The surface that this antibody Fv covered on its target, a putative gamma-glutamylcyclotransferase from Chloroflexota, was made up of two helical stretches and a neighbouring loop and strand. All structures and binding effects described here were computed, and none was measured.

Target sequence: MMEKLFAYGTLCDPATQERLLGRTLGAGCPDTLRGYRLSRLRGIHTDYTIVQPQAGSTVSGTRYEVTDEELALLDAYEGEAYQRVSVTLISKTRAWLYCENPRSRFSHHIEPLESN

Starting antibody: VH: QVQLVQSGAEVKKPGASVKVSCKASGYTSTNNLISWVRQAPGQGIEWMGWIILNSGISNYAQKVQGRVTMTTDRSTSTAYMDLRSLRSDDTAVYYCARFSIERPSPDNFYYIIDVWGQGTTVTVSS VL: DVVMTQSPLSLPVTLGQPASISCRSSQSLVDGNGNNFLNWFQQRPGQSPRRLIYKASNRDSGVPDRFSGSGSGTDFTLKISRVEAEDVGFYYCMQGMFIRLTFGGGTKVEIK

Structure prediction before any mutation:
């Protein structure tokens, strides 16, 4: 069964997709998420993008088609730092989103992306 | 400590089915994947698929797609591998193993198999 | 899928002498941080495989220090510094970088 996934970070990288899922997801469809802001989750070697609820903000990303199997692998991959929720994108498409898990031990490692 | 205990040996005729069980203990909920592999006599290890113990979501190798069904019984922490339409080249030792994604940080992940069941010999002969 | 090629296929050794097993992958197993996702397994006669080495060079718990792993990228080596009788069996490499796990064809170590 095919599901829809809105991605905005490393999951948009075809190399990451190949390692995690055994395939690339293709070009996908550009889309926009309302009510969330793009933030930074600090890692050991690099920071990752993560989204947090924020009224008035938007996040640009890509919508992909994924299977239930692939979602289960992504749940394991994203781990404690993220949670998976259902959202409606600006396109009116319902999709899965990996966003901040506020109960995560990593929640204090998240900061908004800087504005210039 | 993670342990995987498999069901006993099976002798089957071509065209029959076999169902191998794998009971897990000591698992944490975040890394509950069971991989199934097999090893034909004198041959290397062949991956057959994996199943997530808690959800029952599975993925199968293309060579066995359509003939294999992997299931779980969450109440007993047991995974099952059911192989149908058996052929003589399905004669092998079948192993379940802990398959997990290790992600110690956001930028570092890899796949491991670190605990193996004892193996279940399936012999398919006329 | 990533092809894993082992050599030799058969390795007769004298007790107390070193042994060396090569494993090559069709794709790089090193990530952007320098980690090599190559595993080594030992399978003694009549037993299930057990992990010896993970991430190319790290010994698993309870593995004697006569076993060592090395290599990077596409070329990897398992060494046994002094072969003992209990080291008889098959040895397999496995890549752990990609979800579709693949194994080398195996190397039979036997005492001559």
């Amino acid at each position: 069964m095919m599901e829809k996934l809105f991605a905005y970070g490393t999951l948009c990288d075809p190399a990451t997709q190949e390692r995690l899922l055994g395939r690339t997801l293709g070009a996908g469809c550009p889309d926009t998420l309302r009510g969330y802001r793009l933030s930074r989750l600090r890692g050991i070697h690099t920071d990752y993008t993560i989204v947090q609820p924020q009224a008035g903000s938007t996040v640009s990303g890509t919508r992909y088609e994924v299977t239930d199997e692939e979602l289960a692998l992504l749940d394991a991959y994203e781990g404690e730092a993220y949670q998976r929720v259902s959202v409606t994108l600006i396109s009116k498409t319902r999709a899965w989103l990996y966003c901040e898990n506020p109960r995560s031990r990593f929640s204090h490692h998240i900061e908004p992306l800087e504005s210039n | 400590q993670v342990q995987l205990v498999q069901s006993g040996a099976e002798v089957k005729k071509p065209g029959a089915s076999v169902k191998v069980s794998c009971k897990a203990s000591g698992y944490t909920s975040t890394n509950n994947l069971i991989s199934w592999v097999r090893q034909a006599p004198g041959q290397g290890i062949e991956w057959m698929g994996w199943i997530i113990l808690n959800s029952g979501i599975s993925n199968y190798a293309q060579k066995v797609q359509g003939r294999v069904t992997m299931t779980t019984d969450r109440s007993t922490s047991t995974a099952y591998m059911d192989l149908r339409s058996l052929r003589s080249d399905d004669t092998a030792v079948y192993y379940c193993a802990r398959f997990s994604i290790e992600r110690p940080s956001p930028d570092n992940f890899y796949y491991i198999i670190d605990v193996w069941g004892q193996g279940t010999t399936v012999t398919v002969s006329s | 899928d990533v092809v894993m090629t082992q050599s030799p296929l058969s390795l007769p050794v004298t007790l107390g002498q070193p042994a060396s097993i090569s494993c090559r992958s069709s794709q790089s197993l090193v990530d952007g941080n320098g980690n090599n996702f190559l595993n080594w397994f030992q399978q003694r006669p009549g037993q299930s495989p057990r992990r010896l080495i993970y991430k190319a060079s790290n010994r698993d718990s309870g593995v004697p220090d006569r076993f060592s792993g090395s290599g990077s990228g596409t070329d990897f080596t398992l060494k046994i510094s002094r072969v003992e009788a209990e080291d008889v069996g098959f040895y397999y490499c496995m890549q752990g970088m990609f979800i579709r796990l693949t194994f080398g064809g195996g190397t039979k170590v036997e005492i001559k």

Numbering runs sequentially along each chain rather than by an antibody scheme. Antibody residues are marked VH or VL, and all others belong to the target. At the outset, CDR-L3 and CDR-H3 met around Arg19 and Leu20, while CDR-H2 lay against Glu69, Ala72 and Leu73. CDR-H3 also reached Tyr77, Glu78 and the segment leading to Tyr48. Each trial was made on, and compared with, the best design so far, called the template.

Trial 1 combined VH F109L + VH Y111V + VL F37E and ranked far lower. VH Phe109 had rested against Arg19, Leu20 and Tyr77, VH Tyr111 had hydrogen-bonded to the Arg19 backbone, and VL Phe37 had grazed Arg19. The variant could not be placed reliably on the target, so its contacts were unknown. Removing three aromatic rings near Arg19 may have left that patch poorly supported.

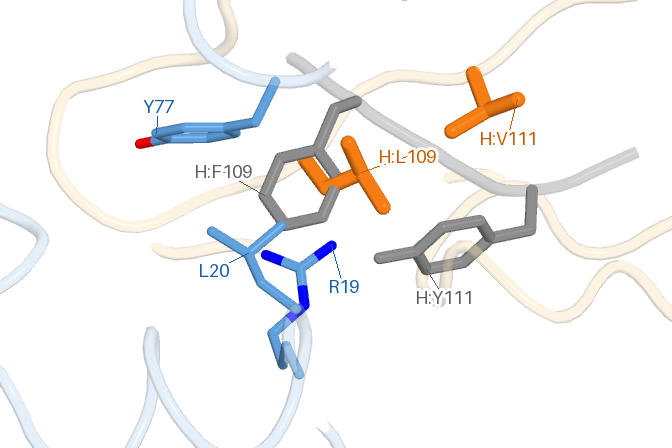
VH F109L and VH Y111V are shown near Arg19, Leu20 and Tyr77, with old side chains gray, new ones orange and target residues blue. Each close-up shows one of several predicted models, with close polar atoms joined by dashes; a bond that most other predictions lack is treated as absent in the text.

In trial 2, VH N31T + VL M97F + VL F98Y was predicted to improve binding. VH position 31 had no stable contact before or after. In CDR-L3, VL Phe97 retained the packing and backbone hydrogen bond with Arg19, and VL Tyr98 still lay against Glu18 and Arg19. VH Pro106 lost a backbone bond to Tyr48. These contacts did not explain the gain, but all three substitutions entered the template.

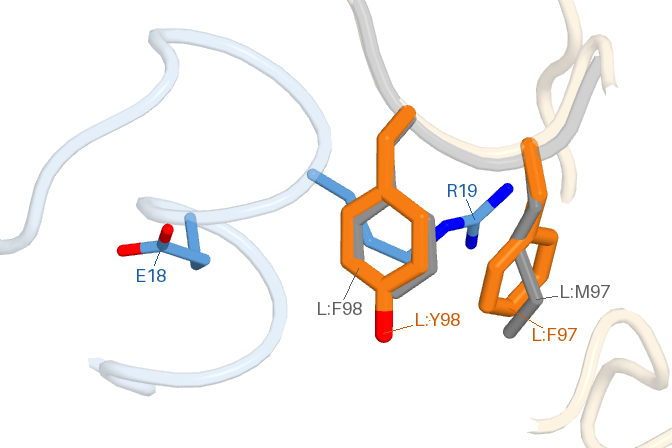
VL F98Y and VL M97F are shown beside Glu18 and Arg19.

Trial 3 made VH Y111F alone, and predicted affinity was much higher. The tyrosine in CDR-H3 had hydrogen-bonded to the Arg19 backbone, whereas phenylalanine packed against Arg19 and Leu20. Burying a hydroxyl means stripping away its water, and nonpolar packing here was probably worth more than the hydrogen bond. The substitution was carried forward.

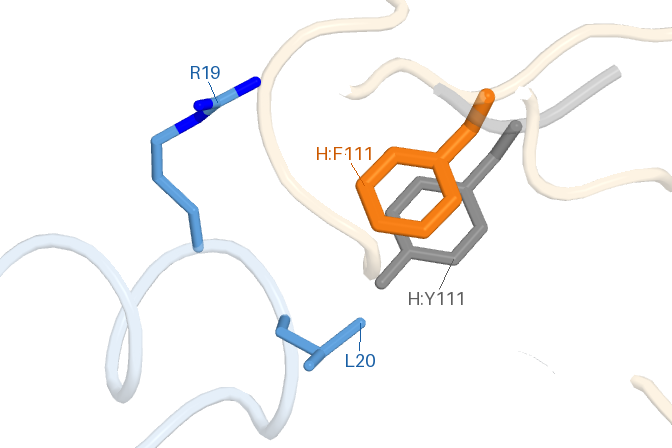
VH Y111F is shown with Arg19 and Leu20.

With VH F111S + VL Y98L, trial 4 was expected to be a much weaker binder. The rings it removed had covered Glu18, Arg19 and Leu20, and no dependable binding geometry emerged without them. Serine was probably too small and polar to replace VH Phe111, although the two substitutions were not separated.

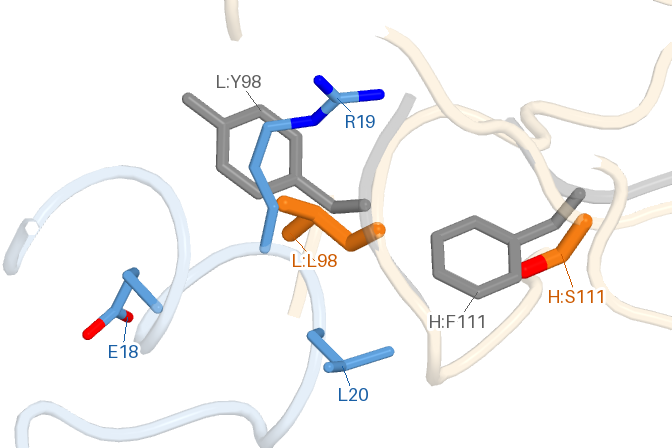
VL Y98L and VH F111S are shown near Glu18, Arg19 and Leu20.

Trial 5 introduced VH I52N + VH P106E and ranked higher. In CDR-H2, packing on Ala72 gave way to a hydrogen bond from VH Asn52 to that residue's backbone. In CDR-H3, the proline had touched only Tyr48, whereas VH Glu106 packed against Thr10, Tyr48 and Thr49. It also bonded to Thr10 through its own backbone, and to both the backbone and side chain of Thr49. Nearby, VH Leu33, VH Trp50 and VH Ile57 gained contacts with Ala76, Ala72 and Asp68 respectively, while VH Phe109 lost one with Thr16. The added hydrogen bonds plausibly helped, and both substitutions joined the template.

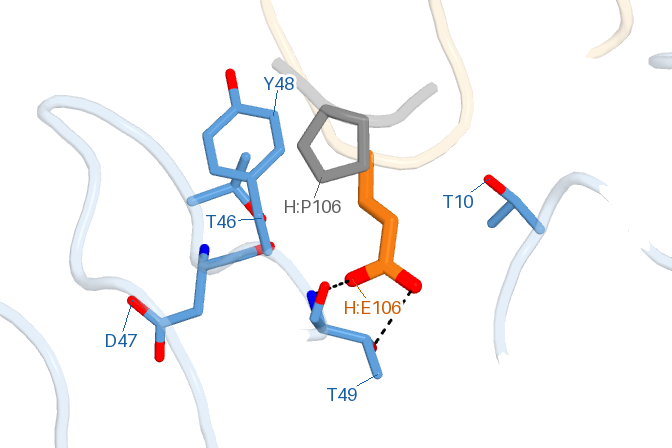
VH P106E is shown among Thr10, Thr46, Asp47, Tyr48 and Thr49.

For trial 6, VH T30K + VH T31N + VH P104L left predicted affinity about the same. VH Lys30 came near the like-charged Arg105, and VH position 31 stayed out of contact. VH Leu104 only brushed His45 and Thr46, and VH residues 103 to 105 all lost their backbone bonds to Tyr48. New contacts elsewhere, including a bond from VH Arg103 to the Tyr77 backbone, may have compensated. The template stayed.

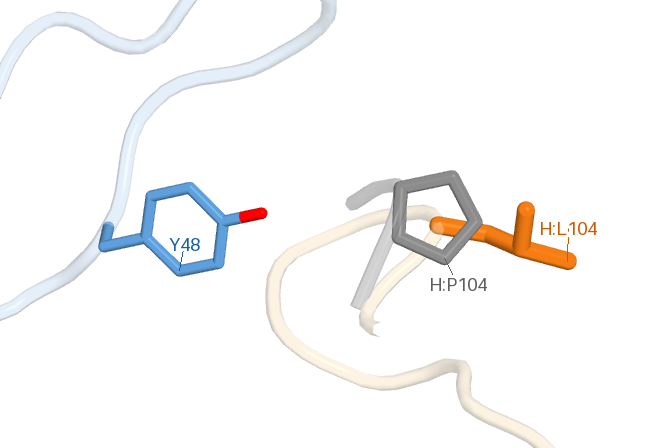
VH P104L is shown next to Tyr48.

The substitutions of trial 7, VH S29H + VL Y98F + VL I99P, were predicted to impair binding. VH His29 turned a glancing contact with Glu80 into packing and a hydrogen bond, and VL Phe98 remained on Arg19. VL Pro99 still touched Leu20 and Leu73, but lost the isoleucine's contact with Leu21 and its main-chain bond with Arg19. Proline has no amide hydrogen to donate, making it the likeliest cause.

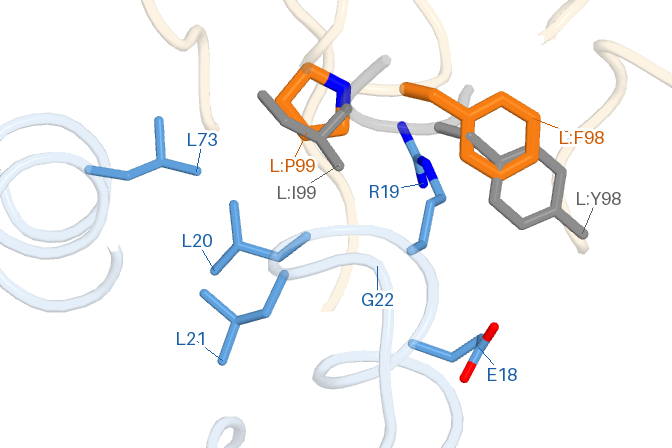
VL I99P and VL Y98F are shown with Glu18 through Gly22 and Leu73.

Trial 8, VH N32D, ranked level with the template and was not adopted. Neither side chain at this CDR-H1 position made a lasting contact, so the added charge apparently had little to act on.

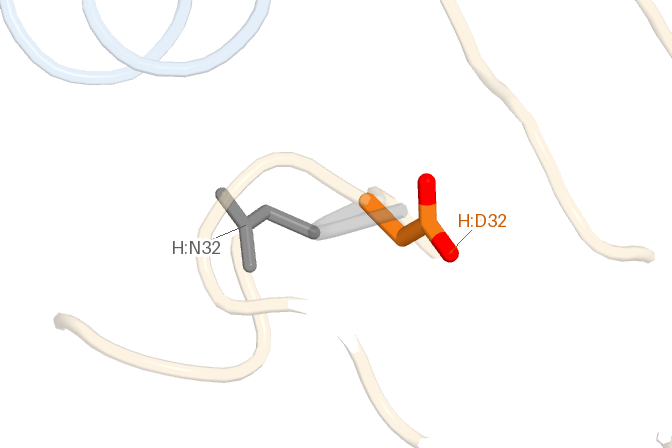
VH N32D is shown, with no target residue close enough to be drawn.

In trial 9, VH F109Y + VL I99L gave a far lower predicted affinity. VH Tyr109 preserved the phenylalanine's contacts, added packing on Thr16 and hydrogen-bonded to the backbones of Thr16 and Leu20. VL Leu99 held on to Leu21 and Leu73 but lost Leu20 and the main-chain bond with Arg19. Either a buried hydroxyl or leucine's different branching could have been costly, despite the extra hydrogen bonds.

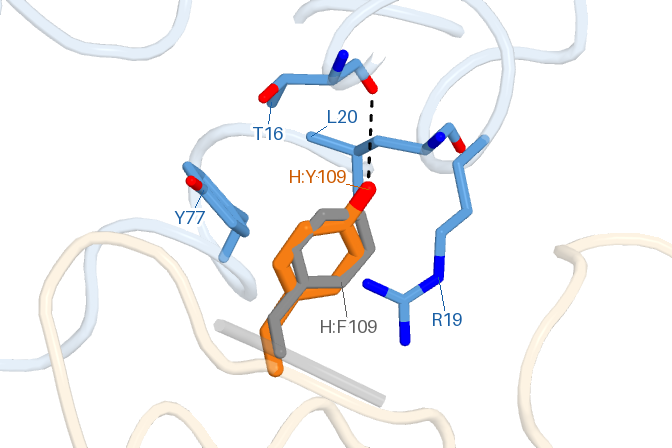
VH F109Y is shown with Thr16, Arg19, Leu20 and Tyr77.

Trial 10 paired VL F37Y + VL Y98E, with no clear change in predicted binding. VL position 37 still only skimmed Arg19. VL Glu98 packed against that arginine as the tyrosine had, without forming a salt bridge, which suggested that a ring was not essential there. The template was retained.

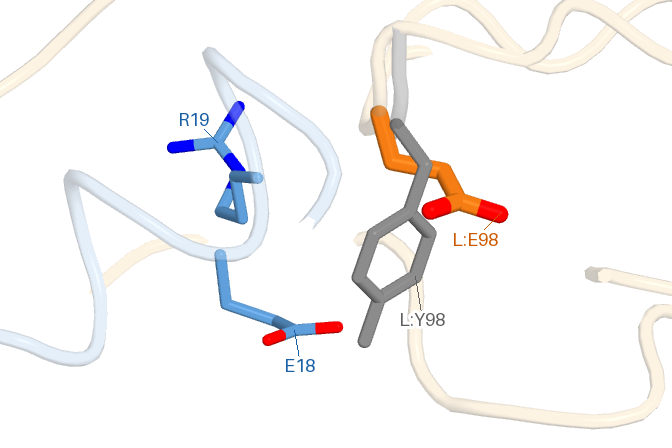
VL Y98E is shown beside Glu18 and Arg19.

Trial 11 restored the original asparagine with VH T31N and ranked about the same, so it was not kept. VH Asn31 touched Asp75, where the threonine had made no stable contact. This indifference hinted that the gain in trial 2 had come from the VL pair.

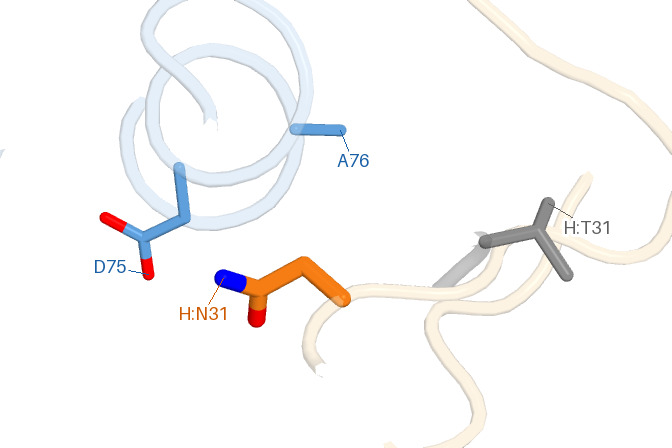
VH T31N is shown near Asp75 and Ala76, with the old binder laid onto the new pose.

Trial 12, carrying VH S105L + VH F109L + VL I99V, was expected to bind much more weakly. VH Ser105 had touched Thr46 and made a backbone bond to Tyr48. The leucine instead met Leu41, Gly43 and Phe106 and formed a main-chain bond with Ile44, while VH Glu106 lost packing on Thr10 and Tyr48 and a bond to Thr49. VH Leu109 and VL Val99 kept their predecessors' partners, though smaller side chains may have filled the space less well. The shifted loop could also have contributed.

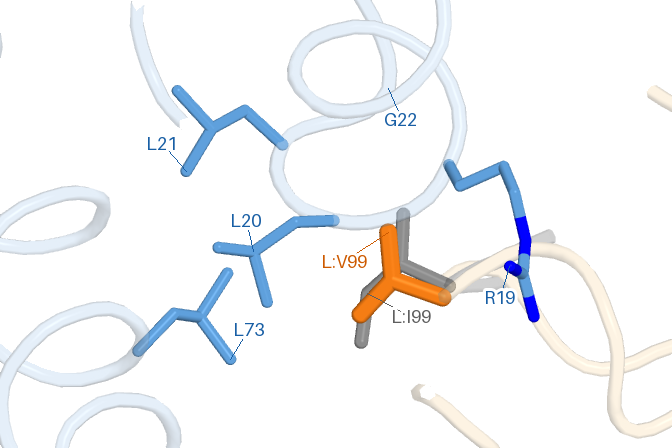
VL I99V is shown with Arg19 through Gly22 and Leu73.

VL R100N, in trial 13, made little difference to predicted affinity and was set aside. The arginine in CDR-L3 had only grazed Gly22, and the asparagine had no consistent partner, so little was at stake.

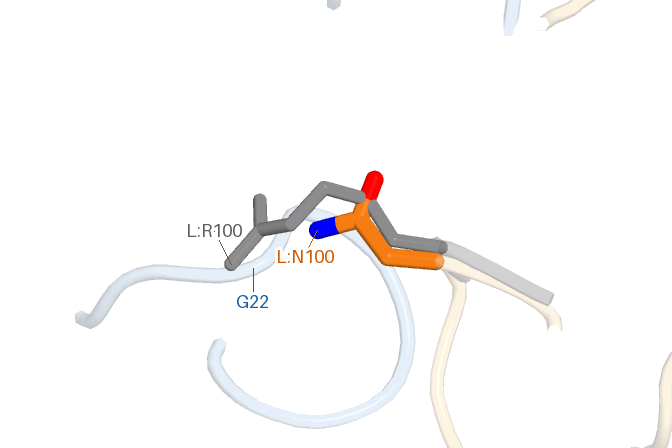
VL R100N is shown near Gly22.

Trial 14 tested VH N52L + VH E106P + VH F109P, which ranked far below the template. VH Leu52 gave up the hydrogen bond to Ala72, and the neighbouring contacts gained in trial 5 disappeared. VH Pro106 lay against Gly43 and Tyr48, with a backbone bond to the latter, but abandoned Thr10 and Thr49. VH Pro109 kept Tyr77 and its backbone bond to Arg19, yet no longer packed on Arg19 or Leu20. Any of these losses could have mattered.

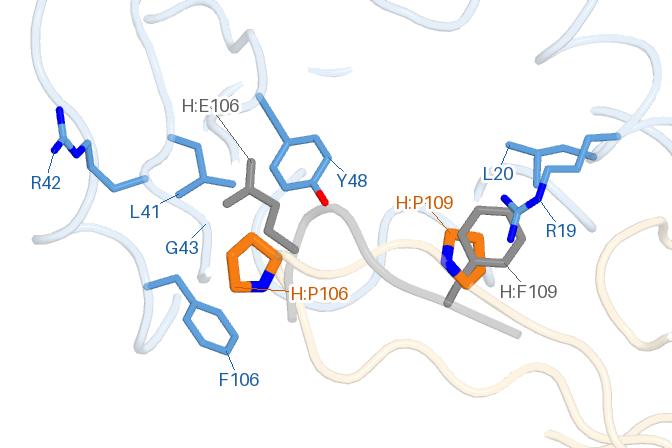
VH E106P and VH F109P are shown with Arg19, Leu20, Leu41 through Gly43, Tyr48 and Phe106, with the old binder laid onto the new pose.

With VH R103K + VL I99T in trial 15, predicted affinity was lower. VH Lys103 preserved the salt bridge with Glu78 and the contacts with Tyr48, though its bond to Tyr77 moved from side chain to backbone. VL Thr99 stayed on Leu73 and added hydrogen bonds to the Arg19 and Leu20 backbones, but stopped packing on Leu20 and Leu21. A small polar residue was probably a poor match for these leucines.

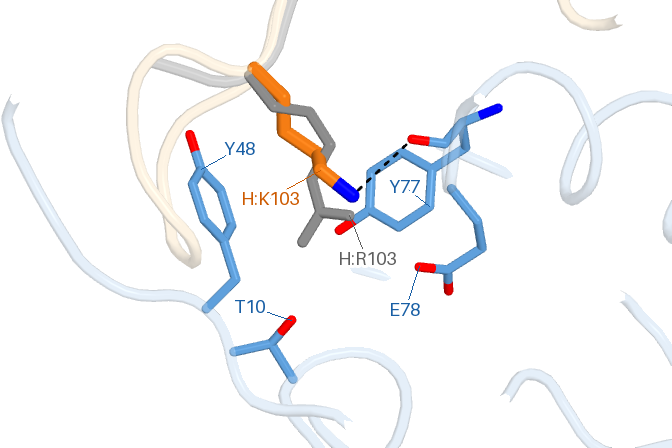
VH R103K is shown with Thr10, Tyr48, Tyr77 and Glu78.

The best design overall was the template from trial 5, carrying VH N31T + VH I52N + VH P106E + VH Y111F + VL M97F + VL F98Y. It ranked far higher than the starting antibody, and its interface was modelled with confidence.

Final antibody: VH: QVQLVQSGAEVKKPGASVKVSCKASGYTSTTNLISWVRQAPGQGIEWMGWINLNSGISNYAQKVQGRVTMTTDRSTSTAYMDLRSLRSDDTAVYYCARFSIERPSEDNFYFIIDVWGQGTTVTVSS VL: DVVMTQSPLSLPVTLGQPASISCRSSQSLVDGNGNNFLNWFQQRPGQSPRRLIYKASNRDSGVPDRFSGSGSGTDFTLKISRVEAEDVGFYYCMQGFYIRLTFGGGTKVEIK

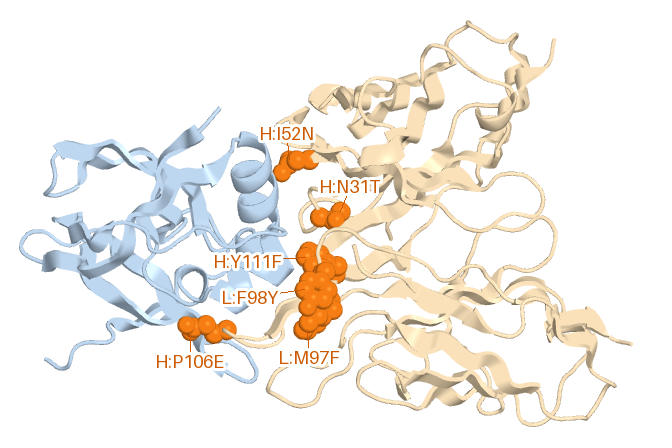
The whole final complex is shown with the target pale blue, the binder pale orange and the side chains that differ from the start as orange spheres.

The predictions favored nonpolar cover over Arg19, Leu20, Leu21, Leu73 and Tyr77, supplied by VH Phe109, VH Phe111 and VL Ile99. The clearest evidence was for phenylalanine over tyrosine at VH 111. Every variant that replaced VH Phe109 or VL Ile99 ranked lower, although each carried other substitutions too. Backbone bonds from VH Phe109, VL Phe97 and VL Ile99 also held Arg19.

Around that core, the favored design used polar partners: VH Asn52 for the Ala72 backbone and VH Glu106 for Thr10 and Thr49, gained as a pair, plus positively charged VH Arg103 for Glu78. VH positions 31 and 32 and VL positions 37, 98 and 100 appeared more tolerant. The predictions argued against shrinking the core side chains, adding hydroxyls among the target's leucines, or placing proline at VL 99, where the backbone bonded to Arg19.